Shaping a minibinder against QueE

The target is 7-carboxy-7-deazaguanine synthase (QueE) from Hyperthermus butylicus: MSRSARRKTSALNTVLRVVEVFASIQGEGPFTGTYSVFVRLAGCNLRCPFCDTRYAWSLEAGKPLGVEELVEEIARYEPSLVVITGGEPLLQRHPLNSLVEGLESLGLRVQLETNGILPAPARDEQLWRVYHVVSPKDVPVRVPGAKLHPSWVDYARATGRAWFKFLVANEQHVREVAEYVAKLGIPRSRVYIMPLTPEKLDMKELLELHSRIASLAVKWRLNFSPRLHLLVQLP

The starting design is a helical minibinder of 84 residues: SPEDVIREIDETLAKVWELTAKAYEAARRGNLEEAARYLREALELMRKAAELARRIGHEELEREIREYIELIERLIEIIREQRE

A model of the two together, with the target as the first chain:
Amino acid sequence: MSRSARRKTSALNTVLRVVEVFASIQGEGPFTGTYSVFVRLAGCNLRCPFCDTRYAWSLEAGKPLGVEELVEEIARYEPSLVVITGGEPLLQRHPLNSLVEGLESLGLRVQLETNGILPAPARDEQLWRVYHVVSPKDVPVRVPGAKLHPSWVDYARATGRAWFKFLVANEQHVREVAEYVAKLGIPRSRVYIMPLTPEKLDMKELLELHSRIASLAVKWRLNFSPRLHLLVQLP
Amino acid sequence: SPEDVIREIDETLAKVWELTAKAYEAARRGNLEEAARYLREALELMRKAAELARRIGHEELEREIREYIELIERLIEIIREQRE
Repeated sequence: MSRSARRKTSALNTVLRVVEVFASIQGEGPFTGTYSVFVRLAGCNLRCPFCDTRYAWSLEAGKPLGVEELVEEIARYEPSLVVITGGEPLLQRHPLNSLVEGLESLGLRVQLETNGILPAPARDEQLWRVYHVVSPKDVPVRVPGAKLHPSWVDYARATGRAWFKFLVANEQHVREVAEYVAKLGIPRSRVYIMPLTPEKLDMKELLELHSRIASLAVKWRLNFSPRLHLLVQLP
Repeated sequence: SPEDVIREIDETLAKVWELTAKAYEAARRGNLEEAARYLREALELMRKAAELARRIGHEELEREIREYIELIERLIEIIREQRE
């Protein structure tokens, strides 16, 4: 083959703006407790008042990293799960699909965290085959512009690879979540409620809030998500 | 009333992100000109939302919308880099 026939790779296909890559425990949702590598992508289409990763809001918070190099870096951690989070990862959808392809070619399991404003994966996207934890921000505490795209419910039914996670502080919030998921036709088995933690909560208060929300999950027959990484003081 | 304006801003933001989704779909099909047109429409709506926030004196919301304007401008640039 001629050296001049070498193909150029598009920057859109091969570069992600990445805030951080680190190993930790998945502390939330259906994969709680799993040894994971977290890939935090820059940029977000919301400004949630309760966001605990505000440093990822700007696209400028991320460094441009090549997808192939990123796949190699992730693989060196030998993760049981790769968690793609952010900001909002679907803002970088095209190179994100390339990352997923690379990770899946190595047999790595992938989970995406999204606010669900941008649509669920299409059947011909690499993202179709990964797991998704969708955190709608229009209930119980409504964030401006936070409308869940209806395709996420259809995707969850078609694939069984999406769950819906809601931050709640009290029983009124749980009631609002229950009404919301019932209206959308989201089955209870796909719904997690998780403690809405204020910034200045000591460990005792954090444990009490977890206990209260877990009791409500049982009462309302919903799944409970801890914020385990906060309880065990991991990133 | 300020509450009516905030509701209008909220509806406008939802439309902006729907247009952003349409831009991605167009780009995925190879229609980069169409993708750019959707993003420019989203940018115009976002500028209108910023003006609405300014008119009611909602400084924090206006600041947030200006950050979203920057985000959309960067998405347009990323698509242009694809075409180079």

All structures and binding effects here come from computation, not experiment.

The target site combines helices and loops, with hydrophobic residues such as L59, L91, I117 and P119 alongside charged ones such as R47, E60, D124 and R142. The binder meets it with helices 1 and 3. Each step makes substitutions in the reference, the best design so far, and is judged against it.

Q: What does Y24L/R74M do to the starting design?

A: It comes out ahead in the prediction and becomes the reference. On helix 1, Y24 lies against target R93, whereas L24 meets target L91 and L118. On helix 3, M74 gives up a salt bridge to target E60 but escapes the like charge of target R17 and rests on target L59 and E60. Better hydrophobic matching may explain the gain, though neither substitution can be credited alone.

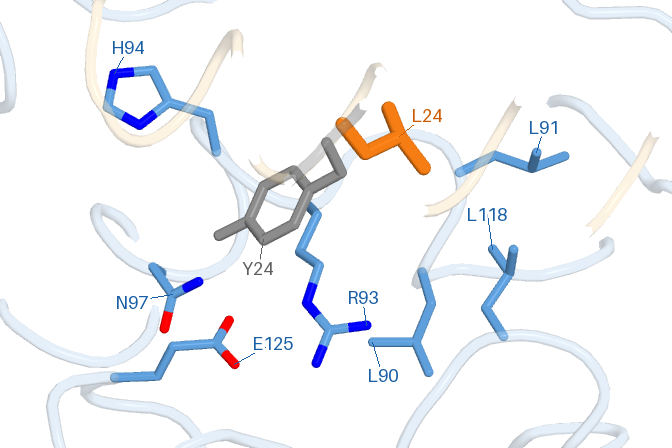
Y24L, with the old side chain gray and the new one orange, among target L90, L91, R93, H94, N97, L118 and E125 in blue. These views use one predicted model apiece and draw its polar contacts as dashes; some don't hold up in repeat predictions, and the text doesn't count them.

Q: How does L71F/M74R, on helix 3, fare?

A: The modelled interface deteriorates sharply. F71 touches target L59 and L91, as leucine does, while R74 again approaches target R17. Binder Y68 shifts its backbone hydrogen bond from target R47 to N45, and binder L13 loses target P144. The larger ring may be displacing the binder.

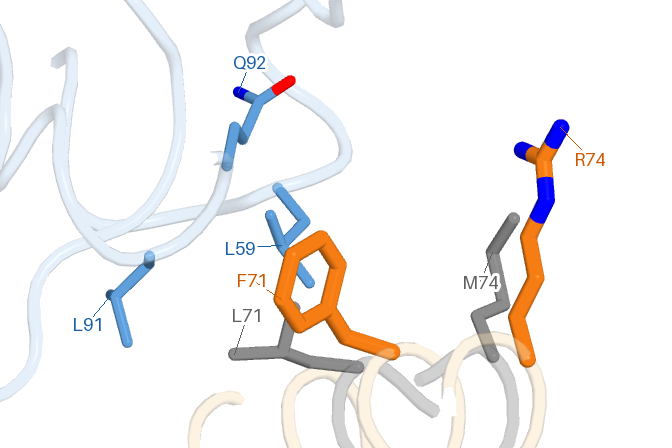
L71F/M74R, with the old binder laid onto the new pose, beside target L59, L91 and Q92.

Q: What happens with A21V/M74R?

A: It falls far behind in the prediction. On helix 1, V21 keeps alanine's contact with target P119 and adds L118, but binder R28 no longer rests on target E125. R74 regains both its salt bridge and its like-charged neighbour. Possibly a branched side chain is too bulky at position 21.

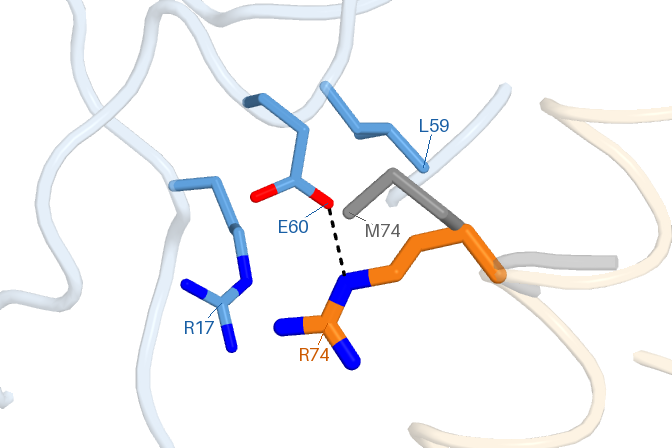
M74R near target R17, L59 and E60.

Q: And with L13F/M74R?

A: This pair is predicted to boost binding slightly, and both substitutions enter the reference. On helix 1, F13 covers target P144 and G145 as leucine does, perhaps offering the loop a broader face. R74 touches target L59 and pairs with E60, still near R17. Since M74R is tolerated here, L71F and A21V are the likelier causes of the preceding losses.

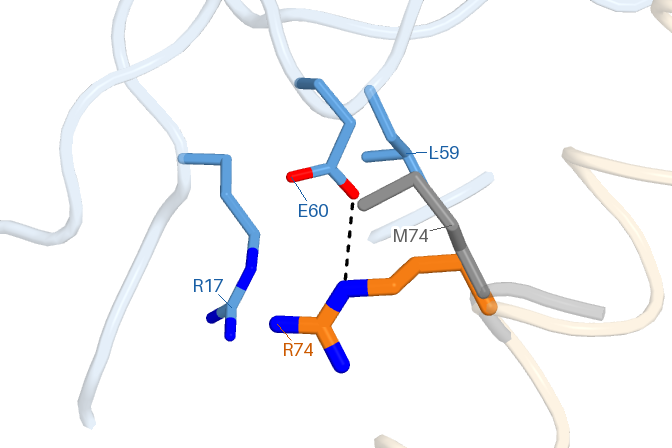
M74R alongside target R17, L59 and E60.

Q: What does reversing a charge with R74D do?

A: The prediction is about level, so R74 stays. Aspartate keeps the contact with target L59 and removes the repulsion from target R17, but now repels target E60. With oppositely charged neighbours, either charge seems to be a compromise.

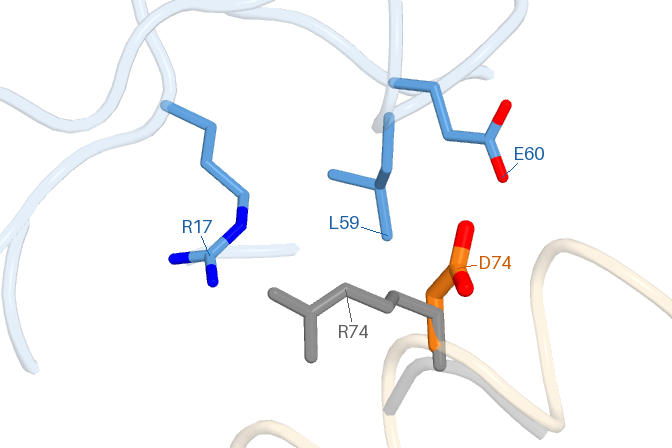
R74D with target R17, L59 and E60.

Q: How does F13L/W17F, on helix 1, compare?

A: It is predicted to diminish binding greatly. F17 retains target N45 and I117 and adds L46 and G145, but lacks the indole NH through which W17 bonds to the backbone of target N45. L13 holds target P144 but loses G145, and binder E67 loses its packing against target R47. Given the small effect in the step that introduced F13, losing tryptophan is the probable cause.

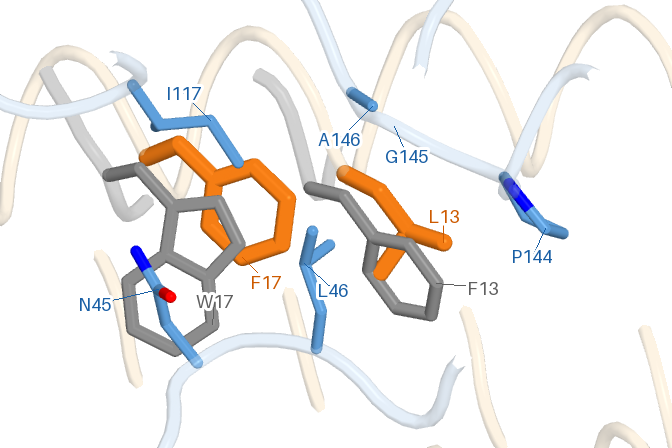
F13L/W17F among target N45, L46, I117, P144, G145 and A146.

Q: What comes of F13L/T20I?

A: The modelled interface holds steady, and the reference stands. L13 keeps target P144 and G145. On helix 1, T20 only grazes target L91, and I20 merely brushes target L91 and L118, perhaps too lightly to matter.

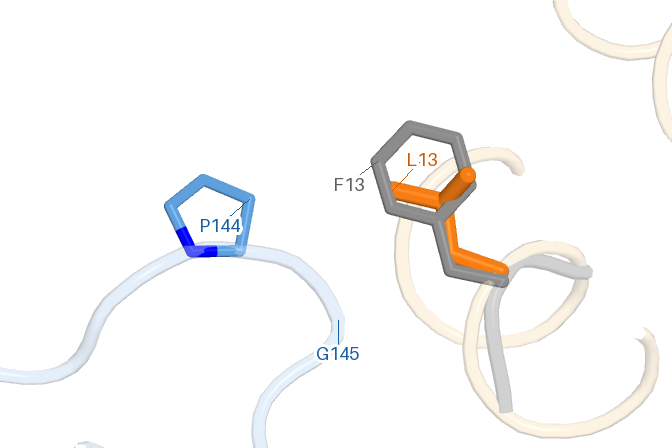
F13L against target P144 and G145.

Q: Where does F13L/E64M land?

A: It comes out behind in the prediction. L13 keeps the same partners, while M64, on helix 3, stays against target R47 and adds P144. Although E64 makes no salt bridge, its negative charge may suit the target arginine better than methionine does.

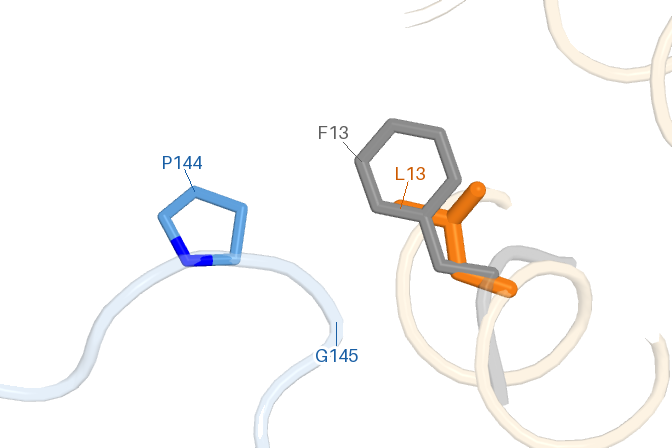
F13L beside target P144 and G145.

Q: What does Q82W do near the end of helix 3?

A: Predicted binding hardly changes, so Q82 stays. Glutamine skims target H94, whereas tryptophan lies against target Q92, H94 and P95. Binder L24, L71 and R74 also gain packing with target R93, G43 and E60, respectively. The contacts do not explain why no benefit follows.

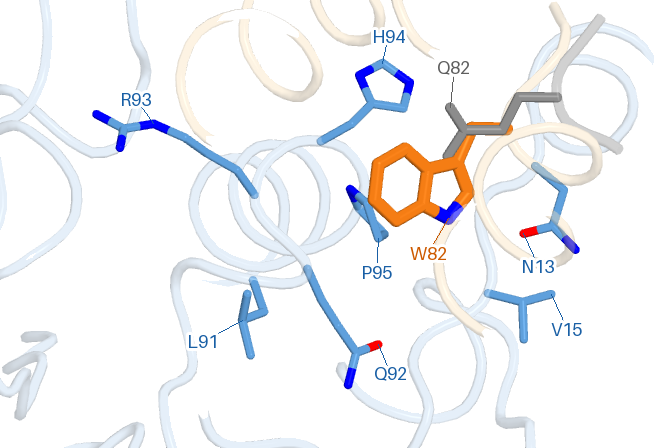
Q82W among target N13, V15, L91, Q92, R93, H94 and P95.

Q: What is the effect of T20V/A27E/A36E?

A: The modelled interface improves, and all three join the reference. V20 replaces a hydroxyl with a methyl group and lightly touches target L118 as well as L91. On helix 1, E27 reaches target H94, where alanine has no lasting contact. Position 36, on helix 2, stays off the interface. The new contact or the added negative charge might help, but the contributions cannot be separated.

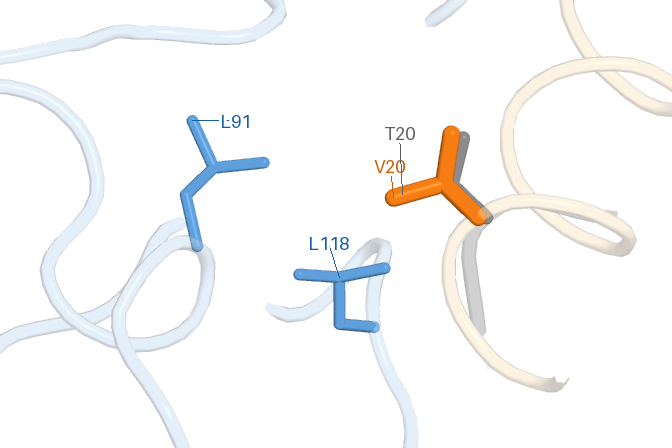
T20V near target L91 and L118.

Q: How does F13L/L39Q/Q82D fare?

A: It roughly ties in the prediction and is not kept. L13 retains target P144 and G145, position 39 on helix 2 has no target partner, and D82 meets target L12 instead of skimming H94. Binder L32, L61 and I78 gain target L12, P144 and R17, respectively, and R74 is relieved of its repulsion. However, binder E27 loses target H94, and binder R28 its salt bridge to target E125. These shifts may cancel.

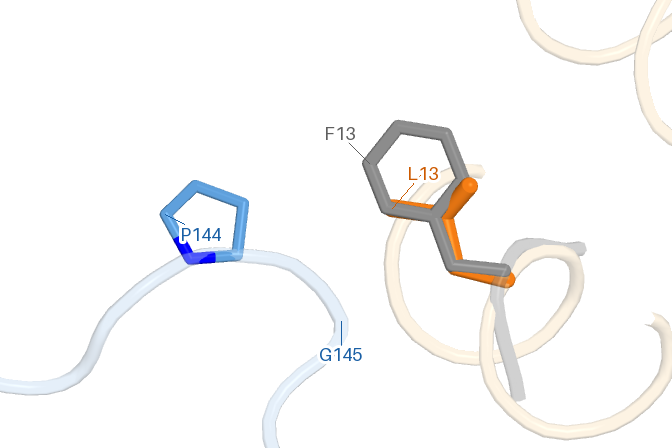
F13L next to target P144 and G145.

Q: What about F13L/L39Q/I78L?

A: Predicted binding is much the same, leaving the reference in place. On helix 3, either side chain at position 78 only grazes target R17 and L59. L13 and Q39 behave as before, and binder L61 again reaches target P144, possibly compensating for the smaller residue at 13.

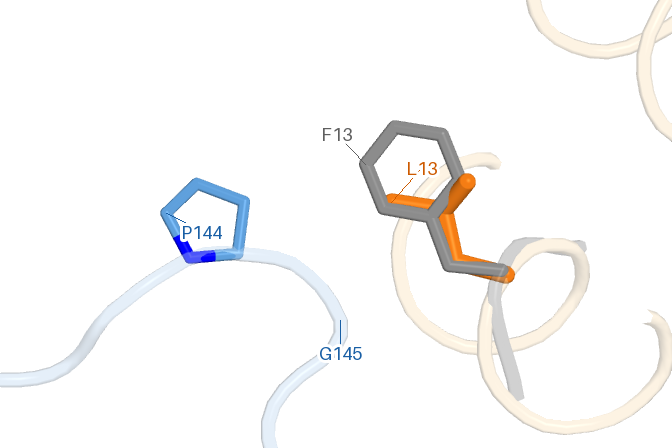
F13L with target P144 and G145.

Q: What follows from F13L/E25A/L39Q?

A: The modelled interface neither improves nor deteriorates appreciably, so nothing carries forward. Positions 25, on helix 1, and 39 have no stable target contact before or after, and L13 keeps its partners. Binder L61, R28 and Q82 pick up target P144, H94 and N13, respectively, while binder E27 leaves target H94.

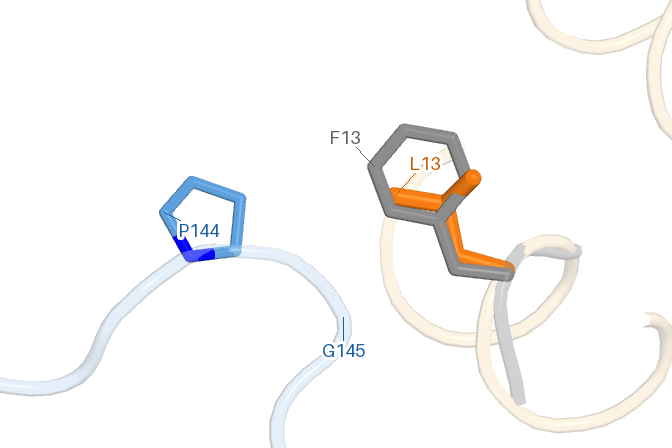
F13L alongside target P144 and G145.

Q: How does R7E/F13L/L39Q compare?

A: It draws about level in the prediction, and the reference remains. The charge reversal on helix 1 lies off the interface, as does Q39, and L13 still covers target P144 and G145. Binder L61 gains target P144, and binder E27 loses target H94, again suggesting that this histidine contact is dispensable.

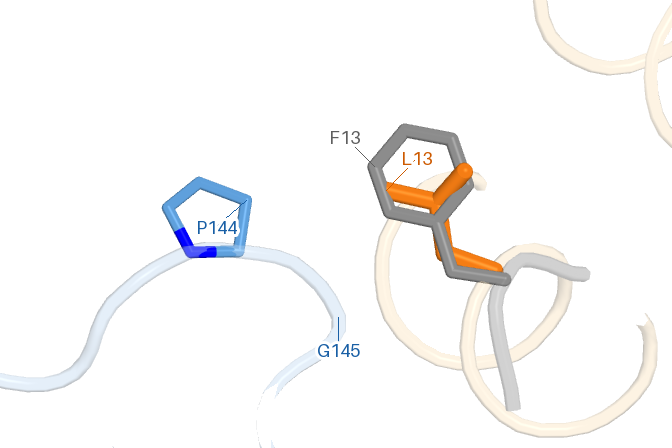
F13L near target P144 and G145.

The best design overall carries L13F/T20V/Y24L/A27E/A36E and comes out far ahead of the start in the prediction, with a confidently modelled interface: SPEDVIREIDETFAKVWELVAKALEAERRGNLEEAERYLREALELMRKAAELARRIGHEELEREIREYIELIERLIEIIREQRE

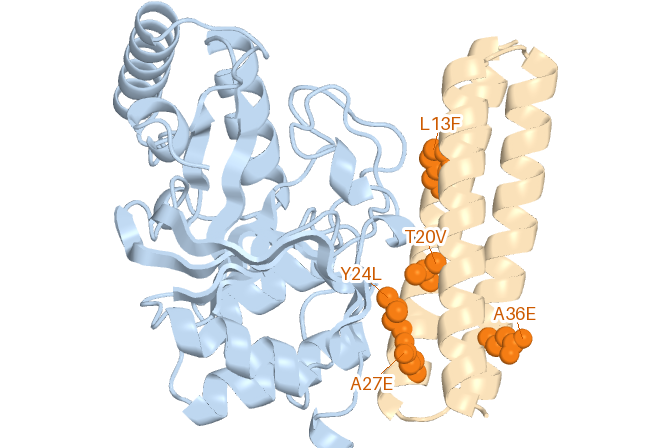
The whole final complex, with the target pale blue, the binder pale orange and side chains that differ from the start as orange spheres.

For this target, the predictions favor closely fitted hydrophobic side chains. On binder helix 1, that means phenylalanine or leucine at 13 for target P144 and G145, tryptophan at 17 for target N45 and I117, alanine at 21 for target P119, and leucine at 24 for target L91. On helix 3, L71 meets target L59 and L91, while Y68, never varied, bonds to the backbone of target R47.

The favored design also complements the target's charges: binder E64 and E67 face target R47, binder D10 pairs with target R142, and binder R28 with target D124 and E125. Binder position 74 tolerates either charge, and V20, E27 and E36 are favored as a group. Judging from combined substitutions, the predictions argue against enlarging binder positions 21 or 71, replacing W17 with phenylalanine, or removing the charge at 64, even where new contacts appear.